# Nanobody design against a Lactobacillaceae prophage protein

Target, a prophage protein from Lactobacillaceae: MKYRKTELVDAEQFDGSDEMAKKYKMLELLPFAGNWSINTFQGEVYVHVGDWIATSVDGEHWPIADDVFKRTYEPVEEK

Starting nanobody (both chains are numbered sequentially): QVQLVESGGGVVQPGRSLRLSCAASGSLENFNQVGWYRQAPGKQRELVASIDVSSGSTNYADSVKGRFTISRDNSKNTMYLQMNSLKPEDTAVYYCYALKIIDPTGDHERYKRYWGQGTQVTVSS

Here is the predicted structure of the unmutated complex.
């Protein structure tokens, strides 16, 4: 039996900017651009520039590789 | 698991020096990276300095490069941050940390991170 998840997520592609890193409370792992981590409910993980940062209804953030995001998520019309 | 305890914080005048210590309850050699972050009121926690444990390479934020020096003494399970030429902008709570890579494979590397409780550094005239 196959099931589809019913909860929507917000998603924003990480551009590596300080503004986006601040928005998601990311930590810089090295003092140079491109080396960031994010705290998820499952622990701290590395984030690549170009990953999608998903946000659940519960406010959890997690990274999704671009190729995975494109094959597993689709946009919805809202408003 | 490891417990980390910072010491050496205080109030100093601009241009002075402080040395922070971080005592670990176990060997720092078991980690991939150790170092210091800081957090000023209303700001994000930012990386100050780090040591790559396997290579011994050090890294510094641009704002502290040339003024701060990170070091460690493995025989004492202690790391240090020597802070010279202190500026009001260095005012923050300083946190030592240790980081272990627990899953280096897949799309996203996973970490286990340990923090100290923090020590306040205040630079004011």
């Amino acid at each position: 039996m196959k099931y589809r998840k019913t909860e929507l997520v917000d998603a924003e592609q990480f551009d590596g900017s300080d503004e986006m890193a601040k928005k998601y409370k990311m930590l810089e792992l090295l003092p140079f651009a491109g080396n960031w981590s994010i705290n998820t409910f499952q622990g701290e993980v590395y984030v690549h520039v170009g990953d999608w940062i998903a946000t659940s209804v519960d406010g959890e953030h997690w990274p999704i590789a671009d190729d995975v995001f494109k094959r597993t998520y689709e946009p919805v019309e809202e408003k | 698991q490891v417990q980390l305890v910072e010491s050496g914080g205080g109030v100093v005048q601009p241009g002075r020096s402080l040395r922070l210590s971080c005592a670990a309850s176990g060997s720092l050699e078991n980690f991939n990276q150790v170092g210091w972050y800081r957090q000023a009121p209303g700001k994000q926690r930012e990386l100050v300095a780090s040591i790559d444990v396997s290579s011994g390479s050090t890294n510094y934020a641009d704002s502290v490069k040339g003024r701060f020096t990170i070091s460690r003494d493995n025989s004492k399970n202690t790391m240090y941050l020597q802070m010279n030429s202190l500026k009001p902008e260095d005012t923050a709570v300083y946190y030592c940390y240790a980081l272990k890579i627990i899953d280096p494979t897949g799309d996203h590397e996973r970490y286990k991170r340990y923090w100290g409780q923090g020590t306040q550094v205040t630079v004011s005239s």

All structures and binding effects here are computed predictions, not laboratory measurements.

## The CDR3 loop

Problem: The nanobody's Arg113 lies against the target's Leu27 and forms a salt bridge with its Glu44. How does Arg113→Ser compare with the starting design, the first reference?

Solution: Predicted affinity falls sharply, and no reliable binding mode emerges. Serine is probably too short to cover the leucine, and it has no charge to pair with the glutamate.

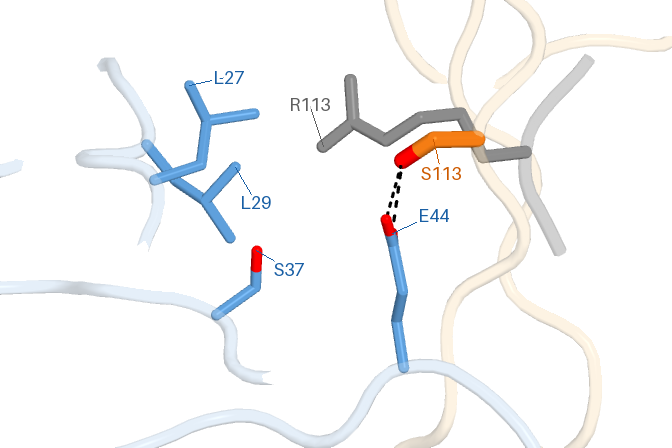
Arg113→Ser near target Leu27 and Glu44, with the old side chain gray, the new one orange and target residues blue. Dashes in these pictures mark polar contacts in a single prediction; only those that persist from model to model count as bonds in the text.

Problem: Gln33, in CDR1, grazes the target's Leu29 and Leu30, while Arg110 rests on its Val45. What does Gln33→Trp + Arg110→Trp do?

Solution: The pair ranks far lower, with no dependable placement on the target. Either bulky ring might crowd the interface.

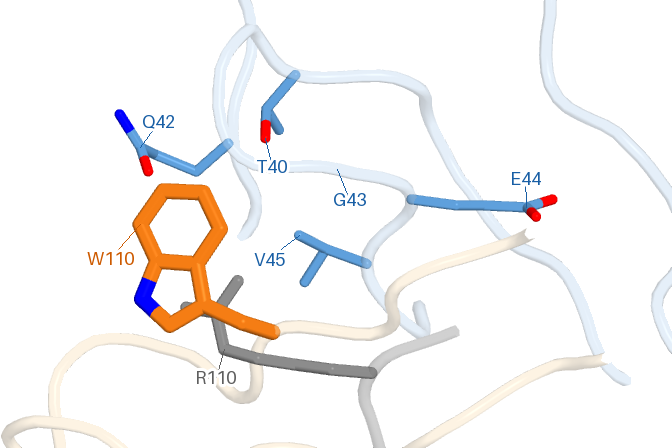
Arg110→Trp near target Gln42, Glu44 and Val45.

Problem: Asp107 touches the target's Ala65. His108 hydrogen-bonds to the target's Asp51 and contacts Pro63, Ile64 and Ala65. What follows from Asp107→Tyr + His108→Glu?

Solution: Predicted binding is much weaker, and the complex is uncertain. Glutamate could repel the target's Asp51, though this trial cannot separate the edits.

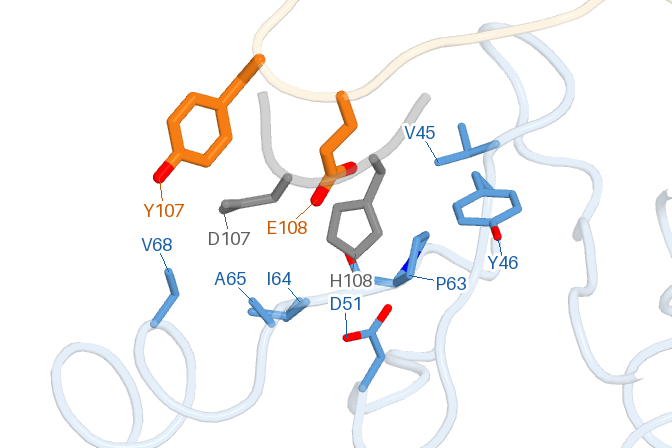
Asp107→Tyr + His108→Glu near target Asp51, Pro63 and Ala65.

Problem: How does Arg110→Leu fare, given that the arginine rests on the target's Val45?

Solution: It ranks lower. Leucine meets the target's Gly43 instead, while the nanobody's Asp107 and Tyr111 lose contacts. Arginine's long, flexible chain may seat the loop better.

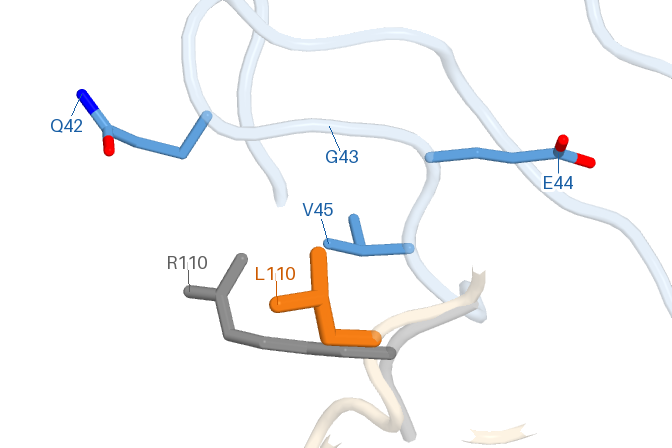
Arg110→Leu near target Gly43 and Val45.

Problem: Tyr111 contacts the target's Leu29, Ser37, Glu44, Val45 and Tyr46, and its backbone hydrogen-bonds to that of Glu44. What about Tyr111→Asp?

Solution: This edit is expected to hurt badly, and no credible complex forms in the model. It likely puts a negative charge on a partly nonpolar surface, beside the target's acidic Glu44.

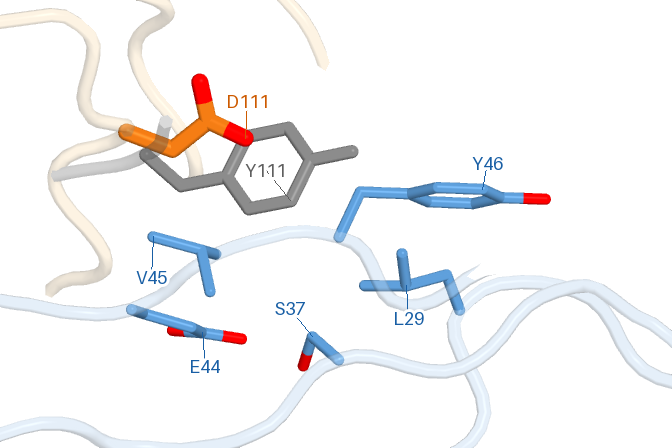
Tyr111→Asp, laid onto the reference pose, near target Glu44, Val45 and Tyr46.

Problem: Asp107's contact is with the target's Ala65. What does Asp107→Trp change?

Solution: The variant is predicted to bind more tightly and becomes the reference. Tryptophan lies against the target's His48 and Ala65, hydrogen-bonds to Asp51, and bonds to His48 through its backbone. The nanobody's His108 also reaches the target's Val45. The indole probably helps by covering more surface and putting a hydrogen-bond donor, instead of a like charge, near Asp51.

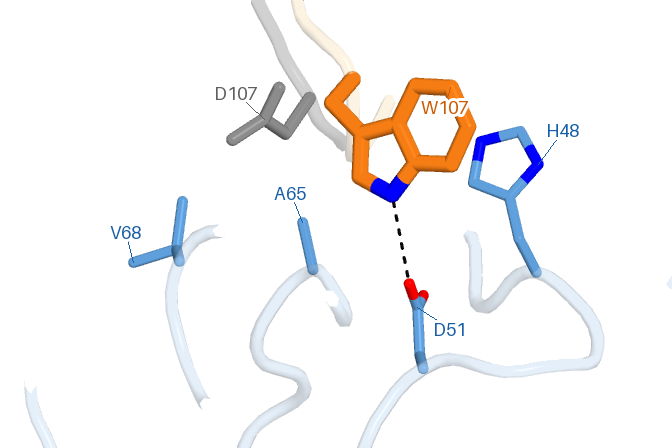
Asp107→Trp near target His48, Asp51 and Ala65.

Problem: Tyr111 spans the target's Leu29, Ser37 and Glu44 to Tyr46, and Arg113 engages its Leu27 and Glu44. How does Tyr111→Trp + Arg113→Leu compare?

Solution: It ranks far lower and cannot be placed reliably. Losing the salt bridge could suffice, as the serine trial suggests, so tryptophan's own effect is unknown.

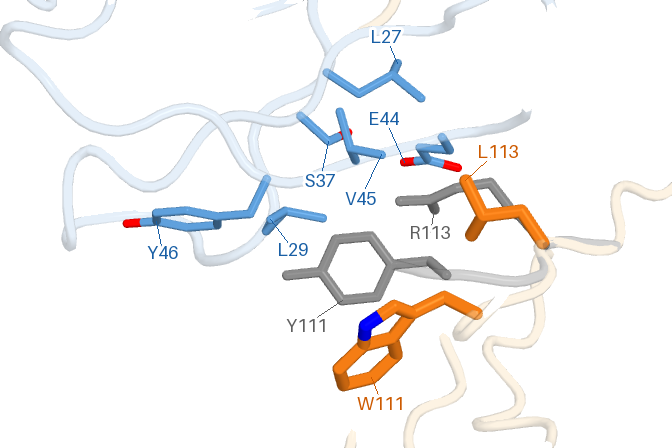
Tyr111→Trp + Arg113→Leu, laid onto the reference pose, near target Leu27, Glu44 and Tyr46.

## CDR3 and its neighbours in CDR1 and CDR2

Problem: Ser50, in CDR2, brushes the target's Leu30, and Tyr111 covers the patch around its Val45. What comes of Ser50→Gly + Tyr111→Leu?

Solution: Predicted affinity rises, and both edits enter the reference. Gly50 still only skims Leu30. Leu111 keeps the backbone bond and contacts the target's Glu44 and Val45. The nanobody's Gln33 gains a hydrogen bond to the Leu30 backbone, and its Leu47 reaches the target's Glu28. Smaller residues may let the surfaces settle together, but neither edit can be credited alone.

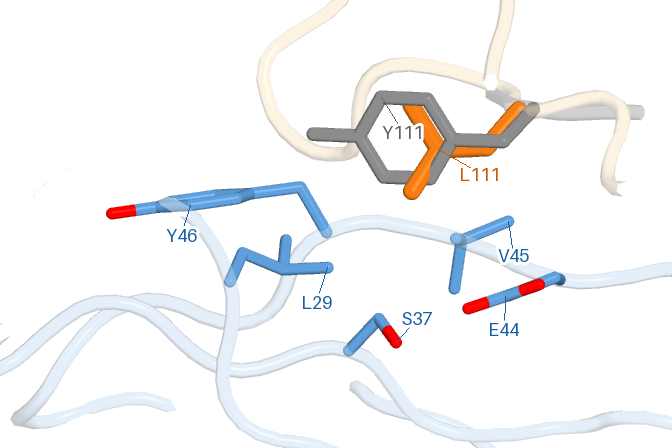
Tyr111→Leu near target Glu44, Val45 and Tyr46.

Problem: Leu99, in CDR3, lightly touches the target's Leu29 and Glu44. Does Leu99→Ile matter?

Solution: The variant is predicted to bind more weakly. Isoleucine grazes only Leu29, which the nanobody's Leu111 now also contacts. These small shifts do not explain the decline.

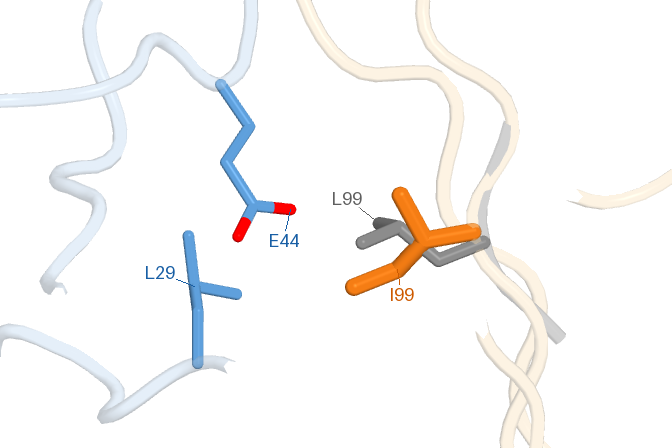
Leu99→Ile near target Leu29 and Glu44.

Problem: Gln33 now touches the target's Leu30 and bonds to its backbone, while Arg110 bonds to the target's Gln42 backbone. What does Gln33→Met + Arg110→Ile do?

Solution: Predicted binding is far weaker. Methionine contacts the target's Leu29, Leu30 and Asn35, and isoleucine just brushes Glu44. The nanobody shifts, gaining contacts with the target's Pro31 and Phe32 but losing hydrogen bonds from its framework residues Tyr37 and Gln44. Neither new side chain can replace the old hydrogen bonds, which may have held the pose.

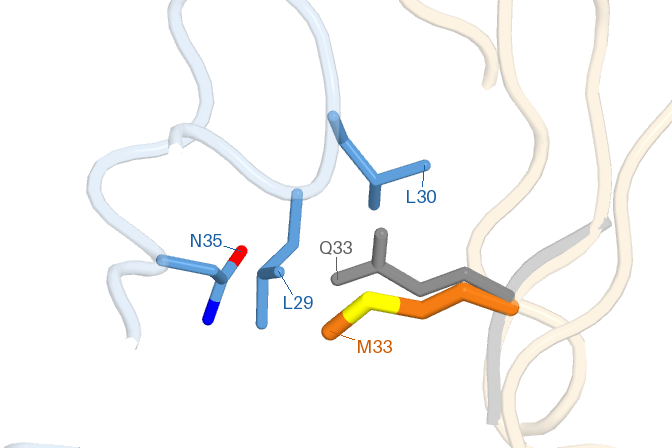
Gln33→Met near target Leu29, Leu30 and Asn35, with the old binder laid onto the new pose.

## Around the target's Leu30

Problem: Gly50 makes only glancing contact with the target's Leu30. How does Gly50→Lys fare?

Solution: It ranks far lower. Lysine presses against Leu30, and CDR3 gains contact with the target's Tyr46, but the nanobody's Leu47 loses the target's Glu28, Leu29 and Phe32. A long, charged side chain may wedge this mostly nonpolar region apart.

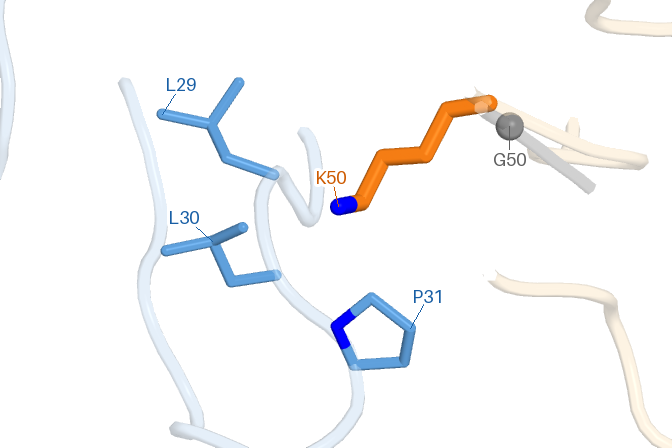
Gly50→Lys near target Leu29, Leu30 and Pro31.

Problem: Gln33 bonds to the target's Leu30 backbone, and Trp107 engages its His48, Asp51 and Ala65. What follows from Gln33→Phe + Trp107→Tyr?

Solution: Predicted affinity drops steeply. Phenylalanine contacts the target's Leu29, Leu30, Asn35 and Tyr46, while tyrosine merely skims Val68 and Arg71. The framework gains the target's Pro31 but loses contacts at Lys22 and Leu27. Both edited positions give up their hydrogen bonds, so either could be responsible.

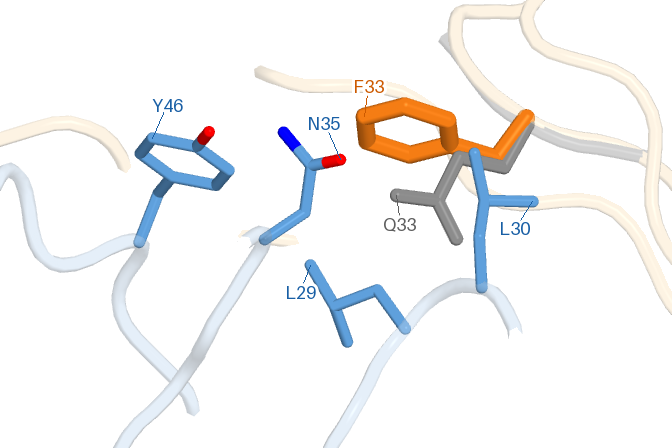
Gln33→Phe near target Leu30, Asn35 and Tyr46, with the old binder laid onto the new pose.

Problem: With Gly50 just brushing the target's Leu30, what does Gly50→Asp do?

Solution: It is expected to hurt greatly. Aspartate grazes the target's Leu29, Leu30 and Pro31. The nanobody's Gln33 loses its hydrogen bond, and its Leu47 loses the target's Glu28 and Leu29. Since both charges fare poorly, this site probably has little tolerance for bulk or charge.

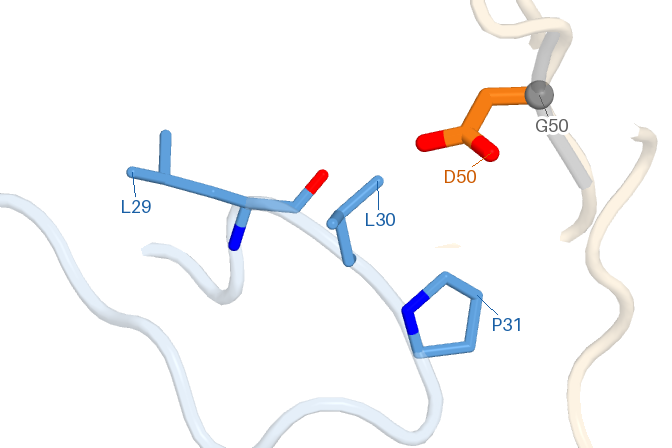
Gly50→Asp near target Leu29, Leu30 and Pro31.

## Along CDR3 and CDR2

Problem: His108 hydrogen-bonds to the target's Asp51 and contacts its Val45, Pro63, Ile64 and Ala65. How does His108→Tyr compare?

Solution: Predicted binding is weaker. Tyrosine keeps Pro63 and Ile64 and bonds to the Ala65 backbone, but gives up Asp51 and Val45. The nanobody's Trp107 and Arg113 also lose contacts. Histidine's compact ring seems better placed to pair with the aspartate.

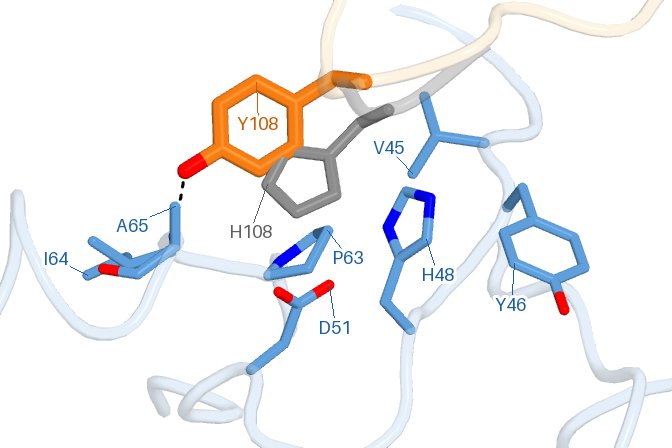
His108→Tyr near target Asp51, Pro63, Ile64 and Ala65.

Problem: Ile51 in CDR2 and Tyr97 in CDR3 each graze the target's Leu30. What comes of Ile51→Leu + Tyr97→Gln?

Solution: The pair ranks lower. Leucine still skims Leu30, glutamine makes no lasting target contact, and the nanobody's Arg113 gains a hydrogen bond to the target's Ser37. The contacts offer no clear explanation.

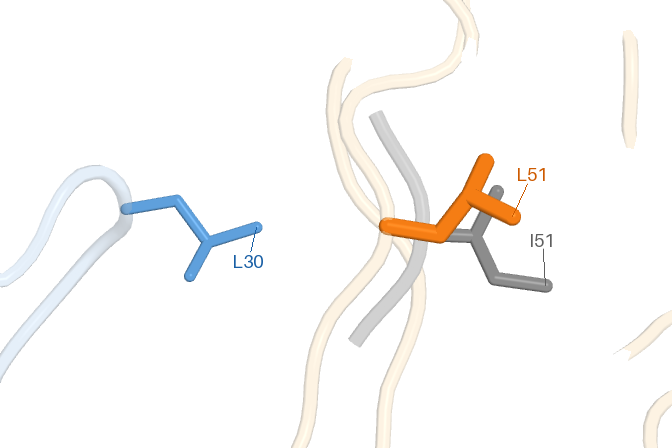
Ile51→Leu near target Leu30.

Problem: Leu111 lies against the target's Glu44 and Val45 and pairs with the Glu44 backbone. Does Leu111→Ile make a difference?

Solution: Predicted affinity falls a long way. Isoleucine keeps those interactions and adds the target's Tyr46. Despite gains elsewhere, the framework loses its hold on the target's Lys22 and Glu28. Branching next to the backbone may tilt the nanobody.

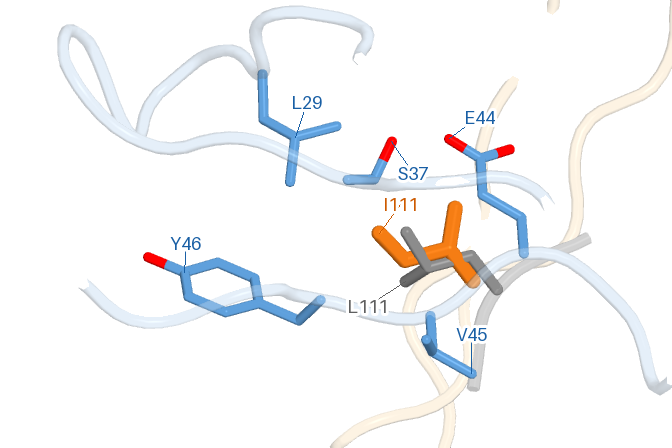
Leu111→Ile near target Glu44, Val45 and Tyr46.

## What the target wants

The best design carries Ser50→Gly + Asp107→Trp + Tyr111→Leu. It ranks far higher than the start, and its interface is predicted with confidence.

Final nanobody: QVQLVESGGGVVQPGRSLRLSCAASGSLENFNQVGWYRQAPGKQRELVAGIDVSSGSTNYADSVKGRFTISRDNSKNTMYLQMNSLKPEDTAVYYCYALKIIDPTGWHERLKRYWGQGTQVTVSS

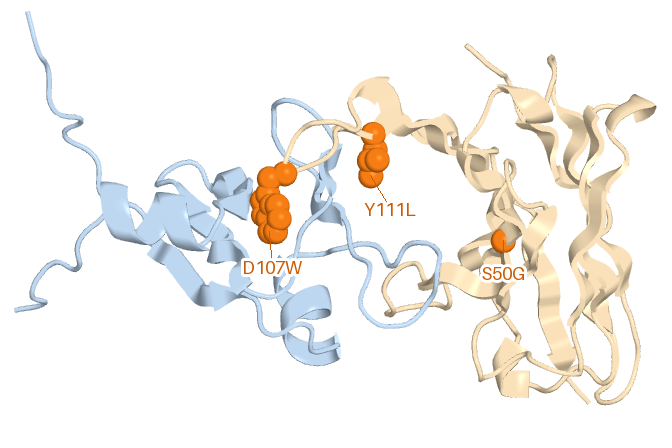
The whole final complex, with the target pale blue, the nanobody pale orange and side chains that differ from the start as orange spheres.

In CDR3, the predictions favor Trp107 and His108, rings that cover the target's surface around Ala65 and hydrogen-bond to its Asp51. The backbones of Glu109 and Leu111 pair with the target's strand at Tyr46 and Glu44, and leucine suits position 111 far better than isoleucine. Arginine is preferred at 110, where it reaches the target's Gln42 backbone, and at 113, where it forms the salt bridge to the target's Glu44.

Around the target's Leu30, the predictions favor a tiny, uncharged residue at nanobody position 50. They also support keeping Gln33 as a hydrogen-bond donor, although it is only ever changed alongside another residue. The nanobody's Tyr37, Gln44, Leu47, Asn59, Ala61 and Trp115, all left unedited, hold the target's Lys22 and its loop from Leu27 to Phe32.

The predictions argue against charge at position 50, aspartate at 111, replacing Arg113, and extra nonpolar contact that comes at the cost of hydrogen bonds or the framework's grip.